Biochemist: How does a small helical protein grip a site made mostly of loops, where aromatic and aliphatic side chains lie among acidic and polar ones? Burying the oily groups pays, but taking water from their neighbors has a price. Our target is a Rieske domain-containing protein from Bacteroidota.

Its sequence is: MNKNSHLILFIILLNLCCNKDEFNFPDTNVNFFIYPNNPSSEGLHFPGGTLNIEGGVNGIIIFHDYLDNYIAYDRACTNNPLLSCEQVNLDTESVNILKCNCCPSNYLIFDGSVVNGPAQNSLKRYNTSFDGIVLRIFN

The starting minibinder, 67 residues long, is: SEEEKEEIIMRIETLMDIIKDLAKLVAKIKKENPDGSEKTRRKIRRIRRIIRRLIRLVTPLIRKLFQ

The two are predicted to dock like this:
């Protein structure tokens, strides 16, 4: 009995260790409908543009990419996503970079990947669906 | 039409400027990280992948100009 219990406990402990380093982005419900061609969505009218909306953990940024797709990221910087100052914006010096307001972290707008730390994880990306008129942003 | 050609030229110029800025970013990352850590190599591979996708968008636009 004790031999099998020690082996089982050891195996359980090994599996728990393997999961310790997972990044945990806060859970939130996201289900928004945007009309990219409306005047209120001017930033989305042309490829390369962006629009910020309320929602998610710390706001959402929508990117109209050069393949005419829409990509949506949570603006919460993954360095510390629960702090309100940890919010990304387009860098004023480069339109390819999303830069955090309160730490040196920055990200590629094209895929949300980290260019410079201290953040170690990509931005949270939401699902998007576009029918030619309505853009859905959801998780 | 002449308007269509001008739009294509503007798209090519925009894409080429982005590619140039990303290439400068790769050069900056290499300069700041001369030891070539695995983390740095992964960043460069990601940026180069994006550059390749943008180049693939440019090629057919150039062909359209010569129709």
């Amino acid at each position: 009995m004790n031999k099998n219990s020690h082996l089982i406990l050891f195996i359980i402990l090994l599996n728990l260790c393997c999961n310790k380093d997972e990044f945990n982005f806060p859970d939130t419900n996201v289900n928004f409908f945007i009309y990219p061609n409306n005047p209120s969505s001017e930033g989305l009218h042309f490829p390369g543009g962006t629009l910020n909306i309320e929602g998610g953990v710390n706001g959402i940024i929508i990117f109209h990419d050069y393949l005419d797709n829409y990509i949506a990221y949570d603006r919460a910087c993954t360095n510390n996503p629960l702090l309100s100052c940890e919010q990304v914006n387009l860098d004023t010096e480069s339109v390819n970079i999303l830069k955090c307001n309160c730490c040196p972290s920055n990200y590629l707008i094209f895929d949300g990947s980290v260019v410079n730390g201290p953040a170690q994880n990509s931005l949270k990306r939401y699902n998007t669906s576009f029918d030619g008129i309505v853009l859905r942003i959801f998780n | 039409s002449e308007e269509e050609k001008e739009e294509i030229i503007m798209r090519i110029e925009t894409l080429m400027d982005i590619i140039k800025d990303l290439a400068k970013l790769v050069a900056k990352i290499k300069k700041e990280n001369p030891d070539g850590s695995e983390k740095t190599r992964r960043k460069i591979r990601r940026i180069r992948r994006i550059i390749r996708r943008l180049i693939r968008l440019v090629t057919p636009l150039i062909r359209k100009l010569f129709q």

Structural biologist: The structures and effects I describe are a model's predictions, plausible but unverified by experiment. Two binder helices initially lie against the target's Tyr66, Leu67, Phe110, Ser113 and Val115. Every substitution is in the binder, and each mutant is compared with the template, meaning the best design so far.

Biochemist: Leu22 in helix 1 rests on target Phe110, and Arg46 in helix 2 on target Ser113. Does binding survive Leu22Met/Arg46Ile intact?

Structural biologist: No, predicted binding weakens sharply, and the mutant has no reliable placement on the target. A more flexible side chain at 22 or the lost charge at 46 could be responsible, but I can't separate them.

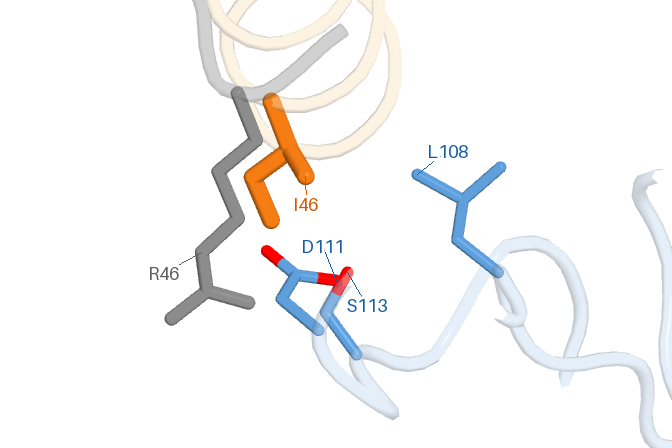
Arg46Ile, with the old side chain in gray, the new one in orange, and target Leu108, Asp111 and Ser113 in blue. In every panel, a dashed line is a polar contact in that particular model; the description keeps to bonds found in a majority of the models.

Biochemist: Binder Leu15 and Leu57 both touch target Tyr66, and Leu57 also meets target Leu67. What does Leu15Lys/Leu57Tyr do to binding?

Structural biologist: It is predicted to weaken it greatly, leaving no trustworthy bound arrangement. A charge and a bulky ring arriving together may be too much for this hydrophobic patch.

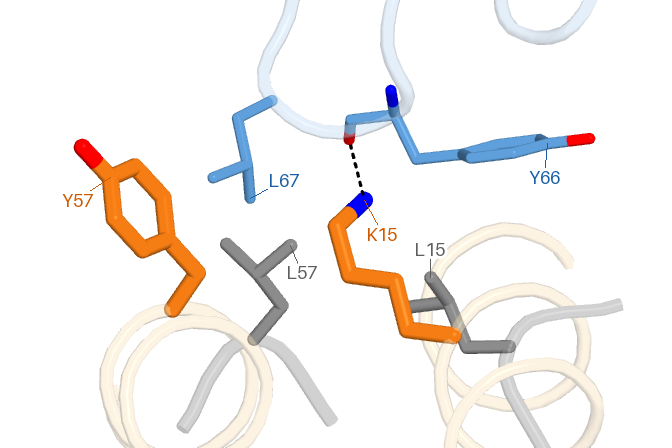
Leu15Lys/Leu57Tyr beside target Tyr66 and Leu67.

Biochemist: Binder Lys43 lies against target Val115 and hydrogen-bonds to its backbone. Is Leu15Val/Lys43Leu, which also shortens the leucine on target Tyr66, predicted to strengthen or weaken binding?

Structural biologist: Predicted to weaken it. Val15 still reaches Tyr66 and Leu43 still touches Val115, but the hydrogen bond is gone. Leucine's side chain has no donor, which plausibly explains some of the loss, though the valine may contribute.

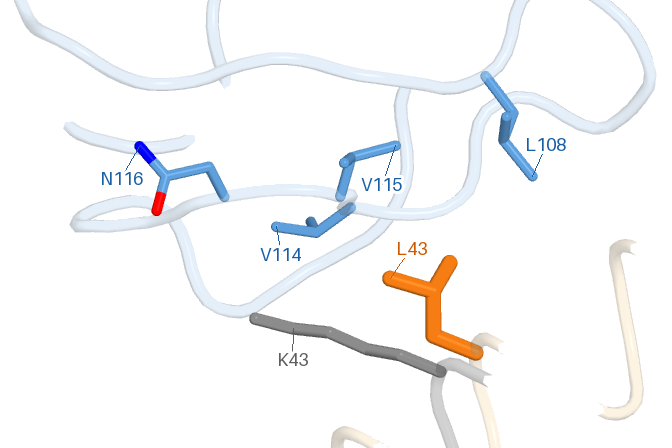
Lys43Leu near target Leu108, Val114, Val115 and Asn116.

Biochemist: Binder Ile18 contacts target Tyr66 and Phe110, while Arg46 leans on target Ser113. Explain whether Ile18Met/Arg46Met gains or loses affinity against the template.

Structural biologist: It loses much of its predicted affinity, and no convincing complex emerges. A longer side chain may fit poorly against the two rings, or the arginine may be missed.

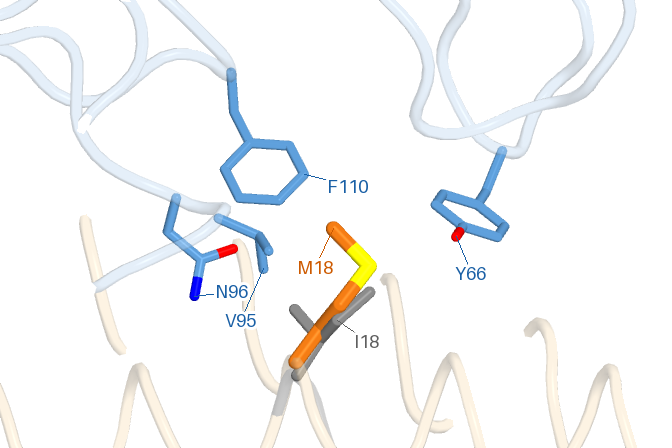
Ile18Met among target Tyr66, Val95, Asn96 and Phe110.

Biochemist: Leu15Phe/Leu22Glu/Leu57Arg replaces the leucines covering target Tyr66, Phe110 and Leu67. Is binding better, or not?

Structural biologist: Not better; it is modelled as worse. Phe15 finds no stable partner, Glu22 only grazes target Asn96, and Arg57 keeps Leu67 alone. Binder Arg46 also leaves target Ser113. Binder Met10, Arg11 and Thr14 pick up target Phe46, Asp68 and Tyr66, respectively, but apparently that doesn't repay the lost leucine packing.

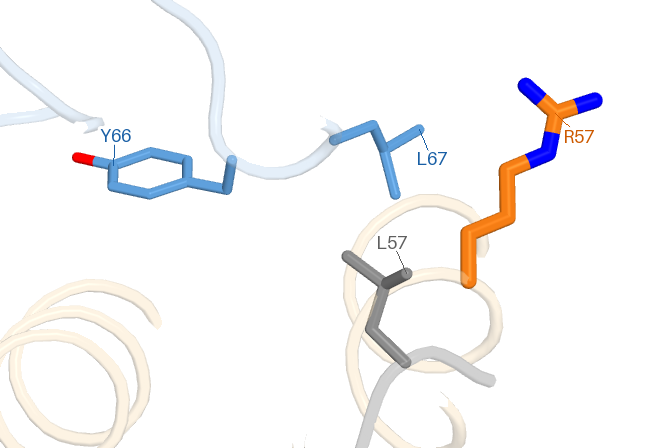
Leu57Arg beside target Tyr66 and Leu67.

Biochemist: Back to Leu15 on target Tyr66, and Ile18 on both Tyr66 and Phe110. Does Leu15Ile/Ile18Val cost us anything?

Structural biologist: No, it gains predicted binding and becomes the template. Val18 keeps both rings, while Ile15 just brushes Tyr66. The contacts don't explain the gain. Perhaps a smaller residue at 18 lets the helix settle more comfortably, but the two substitutions come together.

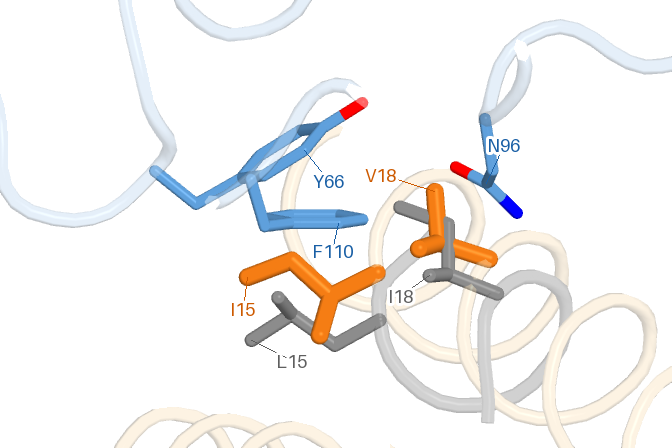
Leu15Ile/Ile18Val with target Tyr66, Asn96 and Phe110.

Biochemist: In this template, Leu25 sits on target Val115 and Leu54 on target Tyr66. Does binding survive Leu25Glu/Leu54Phe intact?

Structural biologist: No, computed binding falls steeply, and the binder's position becomes uncertain. A carboxylate would be costly to bury against valine, and phenylalanine might crowd the tyrosine.

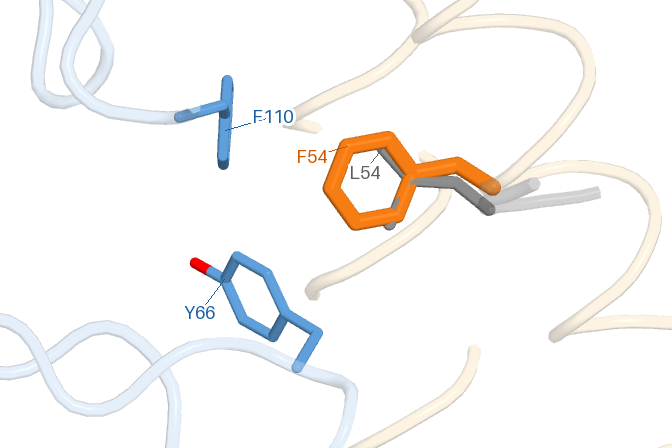
Leu54Phe beside target Tyr66 and Phe110.

Biochemist: Binder Arg46 now touches target Ser113 and forms a salt bridge with target Asp111. What does Arg46Ser/Leu54Phe do, again replacing the leucine on Tyr66?

Structural biologist: It greatly weakens predicted binding. Ser46 hydrogen-bonds to Asp111, Phe54 meets target Tyr66 and Phe110, and binder Arg11 bonds to the Tyr66 backbone. However, the salt bridge disappears, and binder Leu22 and Leu57 lose target Asn96 and Tyr66, respectively. Both Phe54 mutants fare badly, so the ring may displace its neighbors, though neither tests it alone.

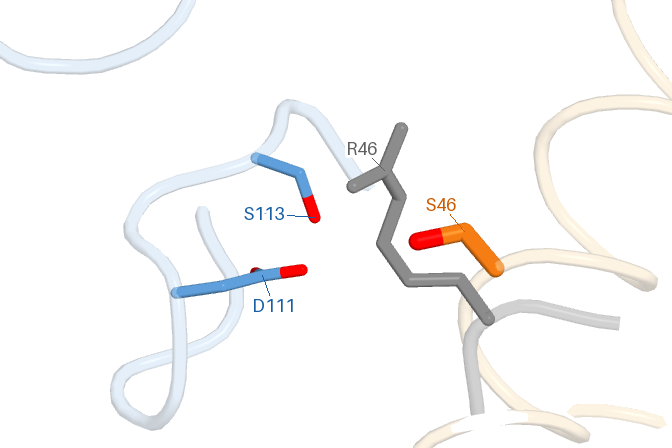
Arg46Ser with target Asp111 and Ser113.

Biochemist: Is Leu25Ile, at the helix 1 contact with target Val115, predicted to strengthen or weaken binding?

Structural biologist: Predicted to strengthen it, so it joins the template. Ile25 lies against target Ile97 instead. Binder Val18 gains a backbone hydrogen bond to target Asn96, and binder Asp21 touches and hydrogen-bonds to target Ser94, although Lys43 gives up its packing against Val115. Moving the side chain's branch point seems to seat helix 1 better along that loop.

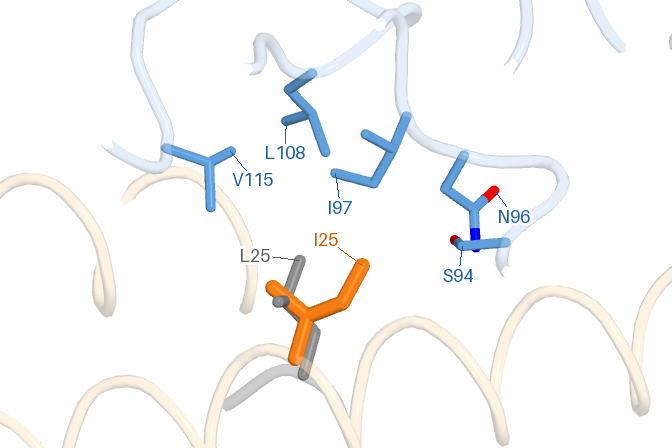
Leu25Ile among target Ser94, Asn96, Ile97, Leu108 and Val115.

Biochemist: Met10, early in helix 1, has no lasting contact with the target. Does Met10Arg gain or lose affinity?

Structural biologist: Neither; predicted affinity is about the same, and the template keeps methionine. The arginine finds no partner either, which probably explains the indifference.

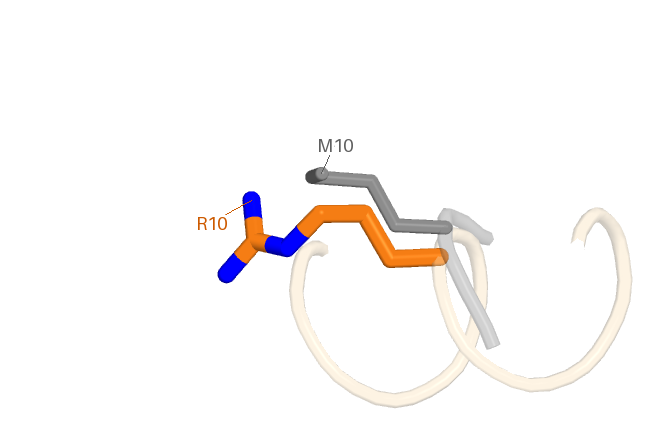
Met10Arg, with no target residue near enough to draw.

Biochemist: Lys39 in helix 2 also lacks a stable target partner. Is binding better after Lys39Glu, or not?

Structural biologist: Not better; it is essentially unchanged in the model, so Lys39 stays. Glu39 is equally unengaged, and reversing a charge presumably matters little outside the interface.

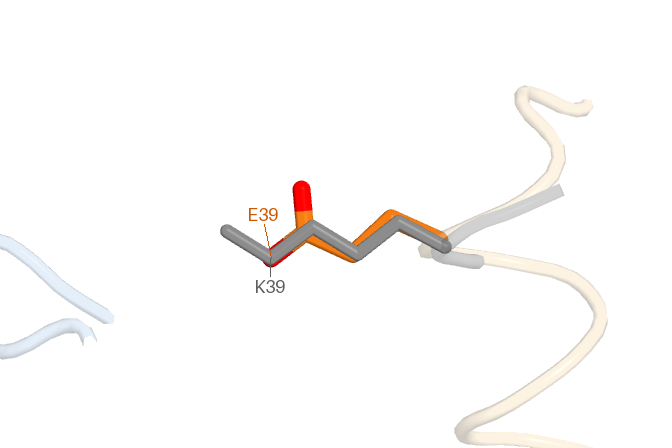
Lys39Glu, with no target residue within drawing range.

Biochemist: Binder Leu22 nestles against target Asn96 and Phe110. Does Leu22Val cost us anything?

Structural biologist: Yes, a great deal of predicted binding is lost, along with any dependable docking. This time position 22 alone is responsible. Valine is probably too short to fill the space. The earlier methionine and glutamate mutants also fit a need for leucine's shape and hydrophobicity, though they carry other changes.

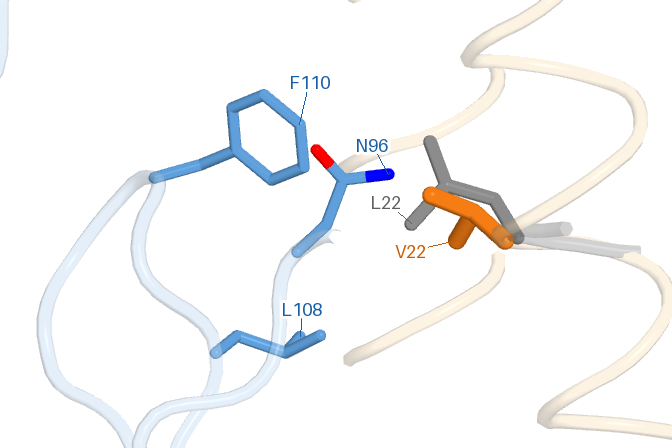
Leu22Val beside target Asn96, Leu108 and Phe110.

Biochemist: Binder Thr14 grazes target Tyr66, Ile25 contacts target Ile97, and Leu57 covers target Tyr66 and Leu67. Does binding survive Thr14Ile/Ile25Leu/Leu57Pro intact?

Structural biologist: No, it is expected to weaken. Ile14 packs against Tyr66 and binder Arg11 pairs with target Asp68, but Pro57 retains only Leu67. Binder Leu25 and Lys43 rest on target Val115 again, while the Val18 and Asp21 bonds gained with Ile25 vanish. Undoing that gain likely hurts, and proline may also distort helix 2.

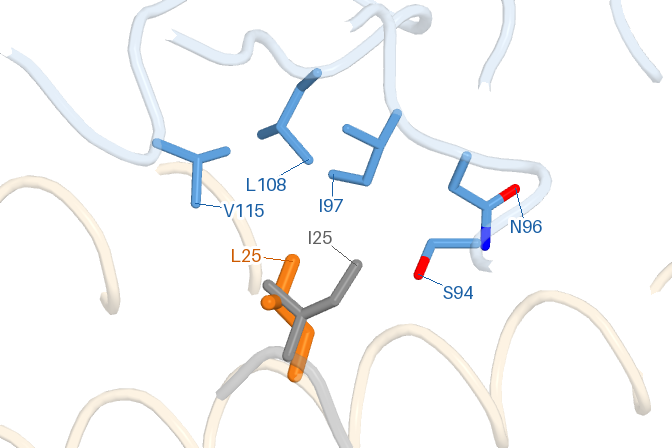
Ile25Leu among target Ser94, Asn96, Ile97, Leu108 and Val115.

Biochemist: Binder Asp17 and Pro60 make no persistent target contacts, unlike Leu57 on Tyr66 and Leu67. What does Asp17Ala/Leu57Arg/Pro60Glu do to binding?

Structural biologist: It strengthens predicted binding, and all three enter the template. Arg57 keeps Leu67, hydrogen-bonds to the Tyr66 backbone and forms a salt bridge with target Asp68. Binder Arg11 also pairs with Asp68, Ile15 settles onto Tyr66, and Leu54 reaches target Phe110.

Ala17 and Glu60 stay unengaged, but both may favor helix formation. Arg57 also appears in an earlier, weaker mutant without those polar bonds, so its value may depend on its surroundings, and I can't credit it alone.

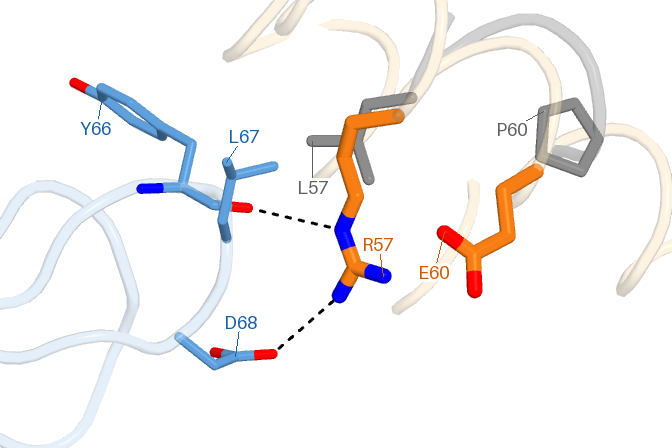
Leu57Arg/Pro60Glu with target Tyr66, Leu67 and Asp68.

Biochemist: Binder Thr14 skims target Tyr66, while Arg46 pairs with target Asp111 and touches Ser113. Is Thr14Ile/Arg46Leu predicted to strengthen or weaken binding?

Structural biologist: Predicted to weaken it. Ile14 makes fuller contact with Tyr66, but Leu46 hardly reaches target Leu108, Asp111 and Ser113. Losing the salt bridge probably outweighs the added packing, although Ile14 is never tested alone.

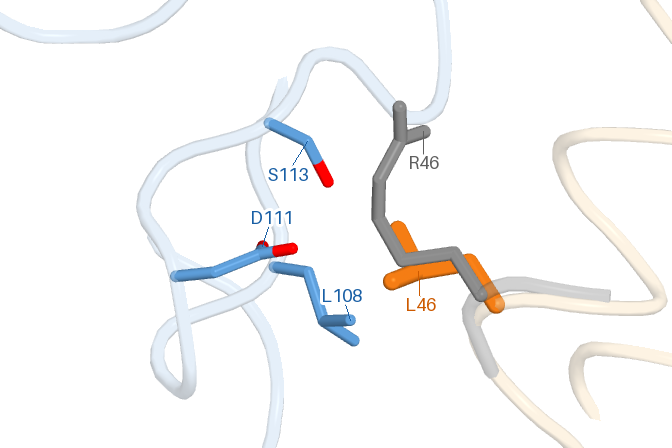
Arg46Leu near target Leu108, Asp111 and Ser113.

Biochemist: Binder Ile15 rests on target Tyr66. Explain whether restoring the original residue, with Ile15Leu, gains or loses affinity.

Structural biologist: Neither; computed affinity is roughly conserved, and the template keeps Ile15. Leu15 also covers Tyr66, though binder Arg46 loses some packing against target Asp111. This hints that Val18 matters more in the earlier paired gain, but the background differs.

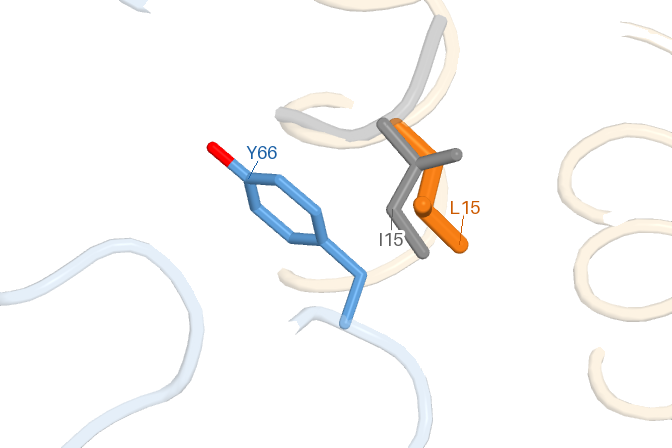
Ile15Leu beside target Tyr66.

Biochemist: Which design comes out best overall?

Structural biologist: The one carrying Leu15Ile/Asp17Ala/Ile18Val/Leu25Ile/Leu57Arg/Pro60Glu. It is predicted to bind far better than the starting design, and its interface is modelled with confidence.

Its sequence is: SEEEKEEIIMRIETIMAVIKDLAKIVAKIKKENPDGSEKTRRKIRRIRRIIRRLIRRVTELIRKLFQ

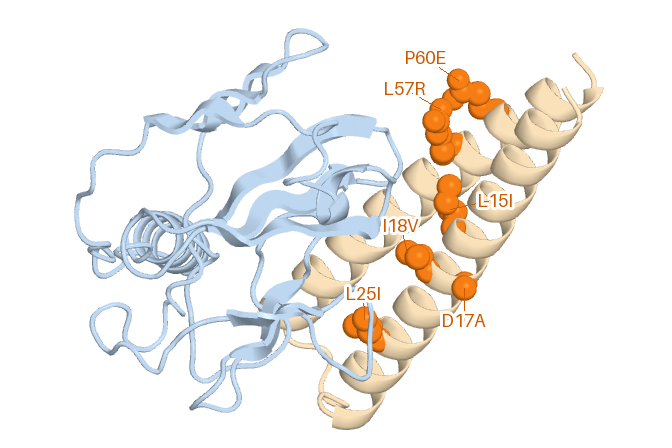
The final complex, with the target in pale blue, the binder in pale orange and the side chains that differ from the start as orange spheres.

Biochemist: So what does this target want from a binder?

Structural biologist: The predictions favor a closely fitted aliphatic core over target Tyr66 and Phe110: isoleucine or leucine at binder position 15, valine at 18, leucine at 22 and 54, and the untested Ile50. Shape matters even among similar residues, with leucine preferred to valine at 22 and isoleucine to leucine at 25, beside target Ile97.

Around that core they favor matched polar groups. Binder Arg11 and Arg57 pair with target Asp68, and Arg46 with target Asp111. Binder Asp21 hydrogen-bonds to target Ser94 and Asn96, and binder Lys43 to the backbone of target Val115. Positions 10 and 39 tolerate the charge changes tried.

The clearest thing to avoid is shortening Leu22. The predictions also discourage replacing Arg46, removing the donor at 43, enlarging 18 or 54, putting charge at 15, 22 or 25, and placing tyrosine or proline at 57, though those warnings all rest on combined substitutions.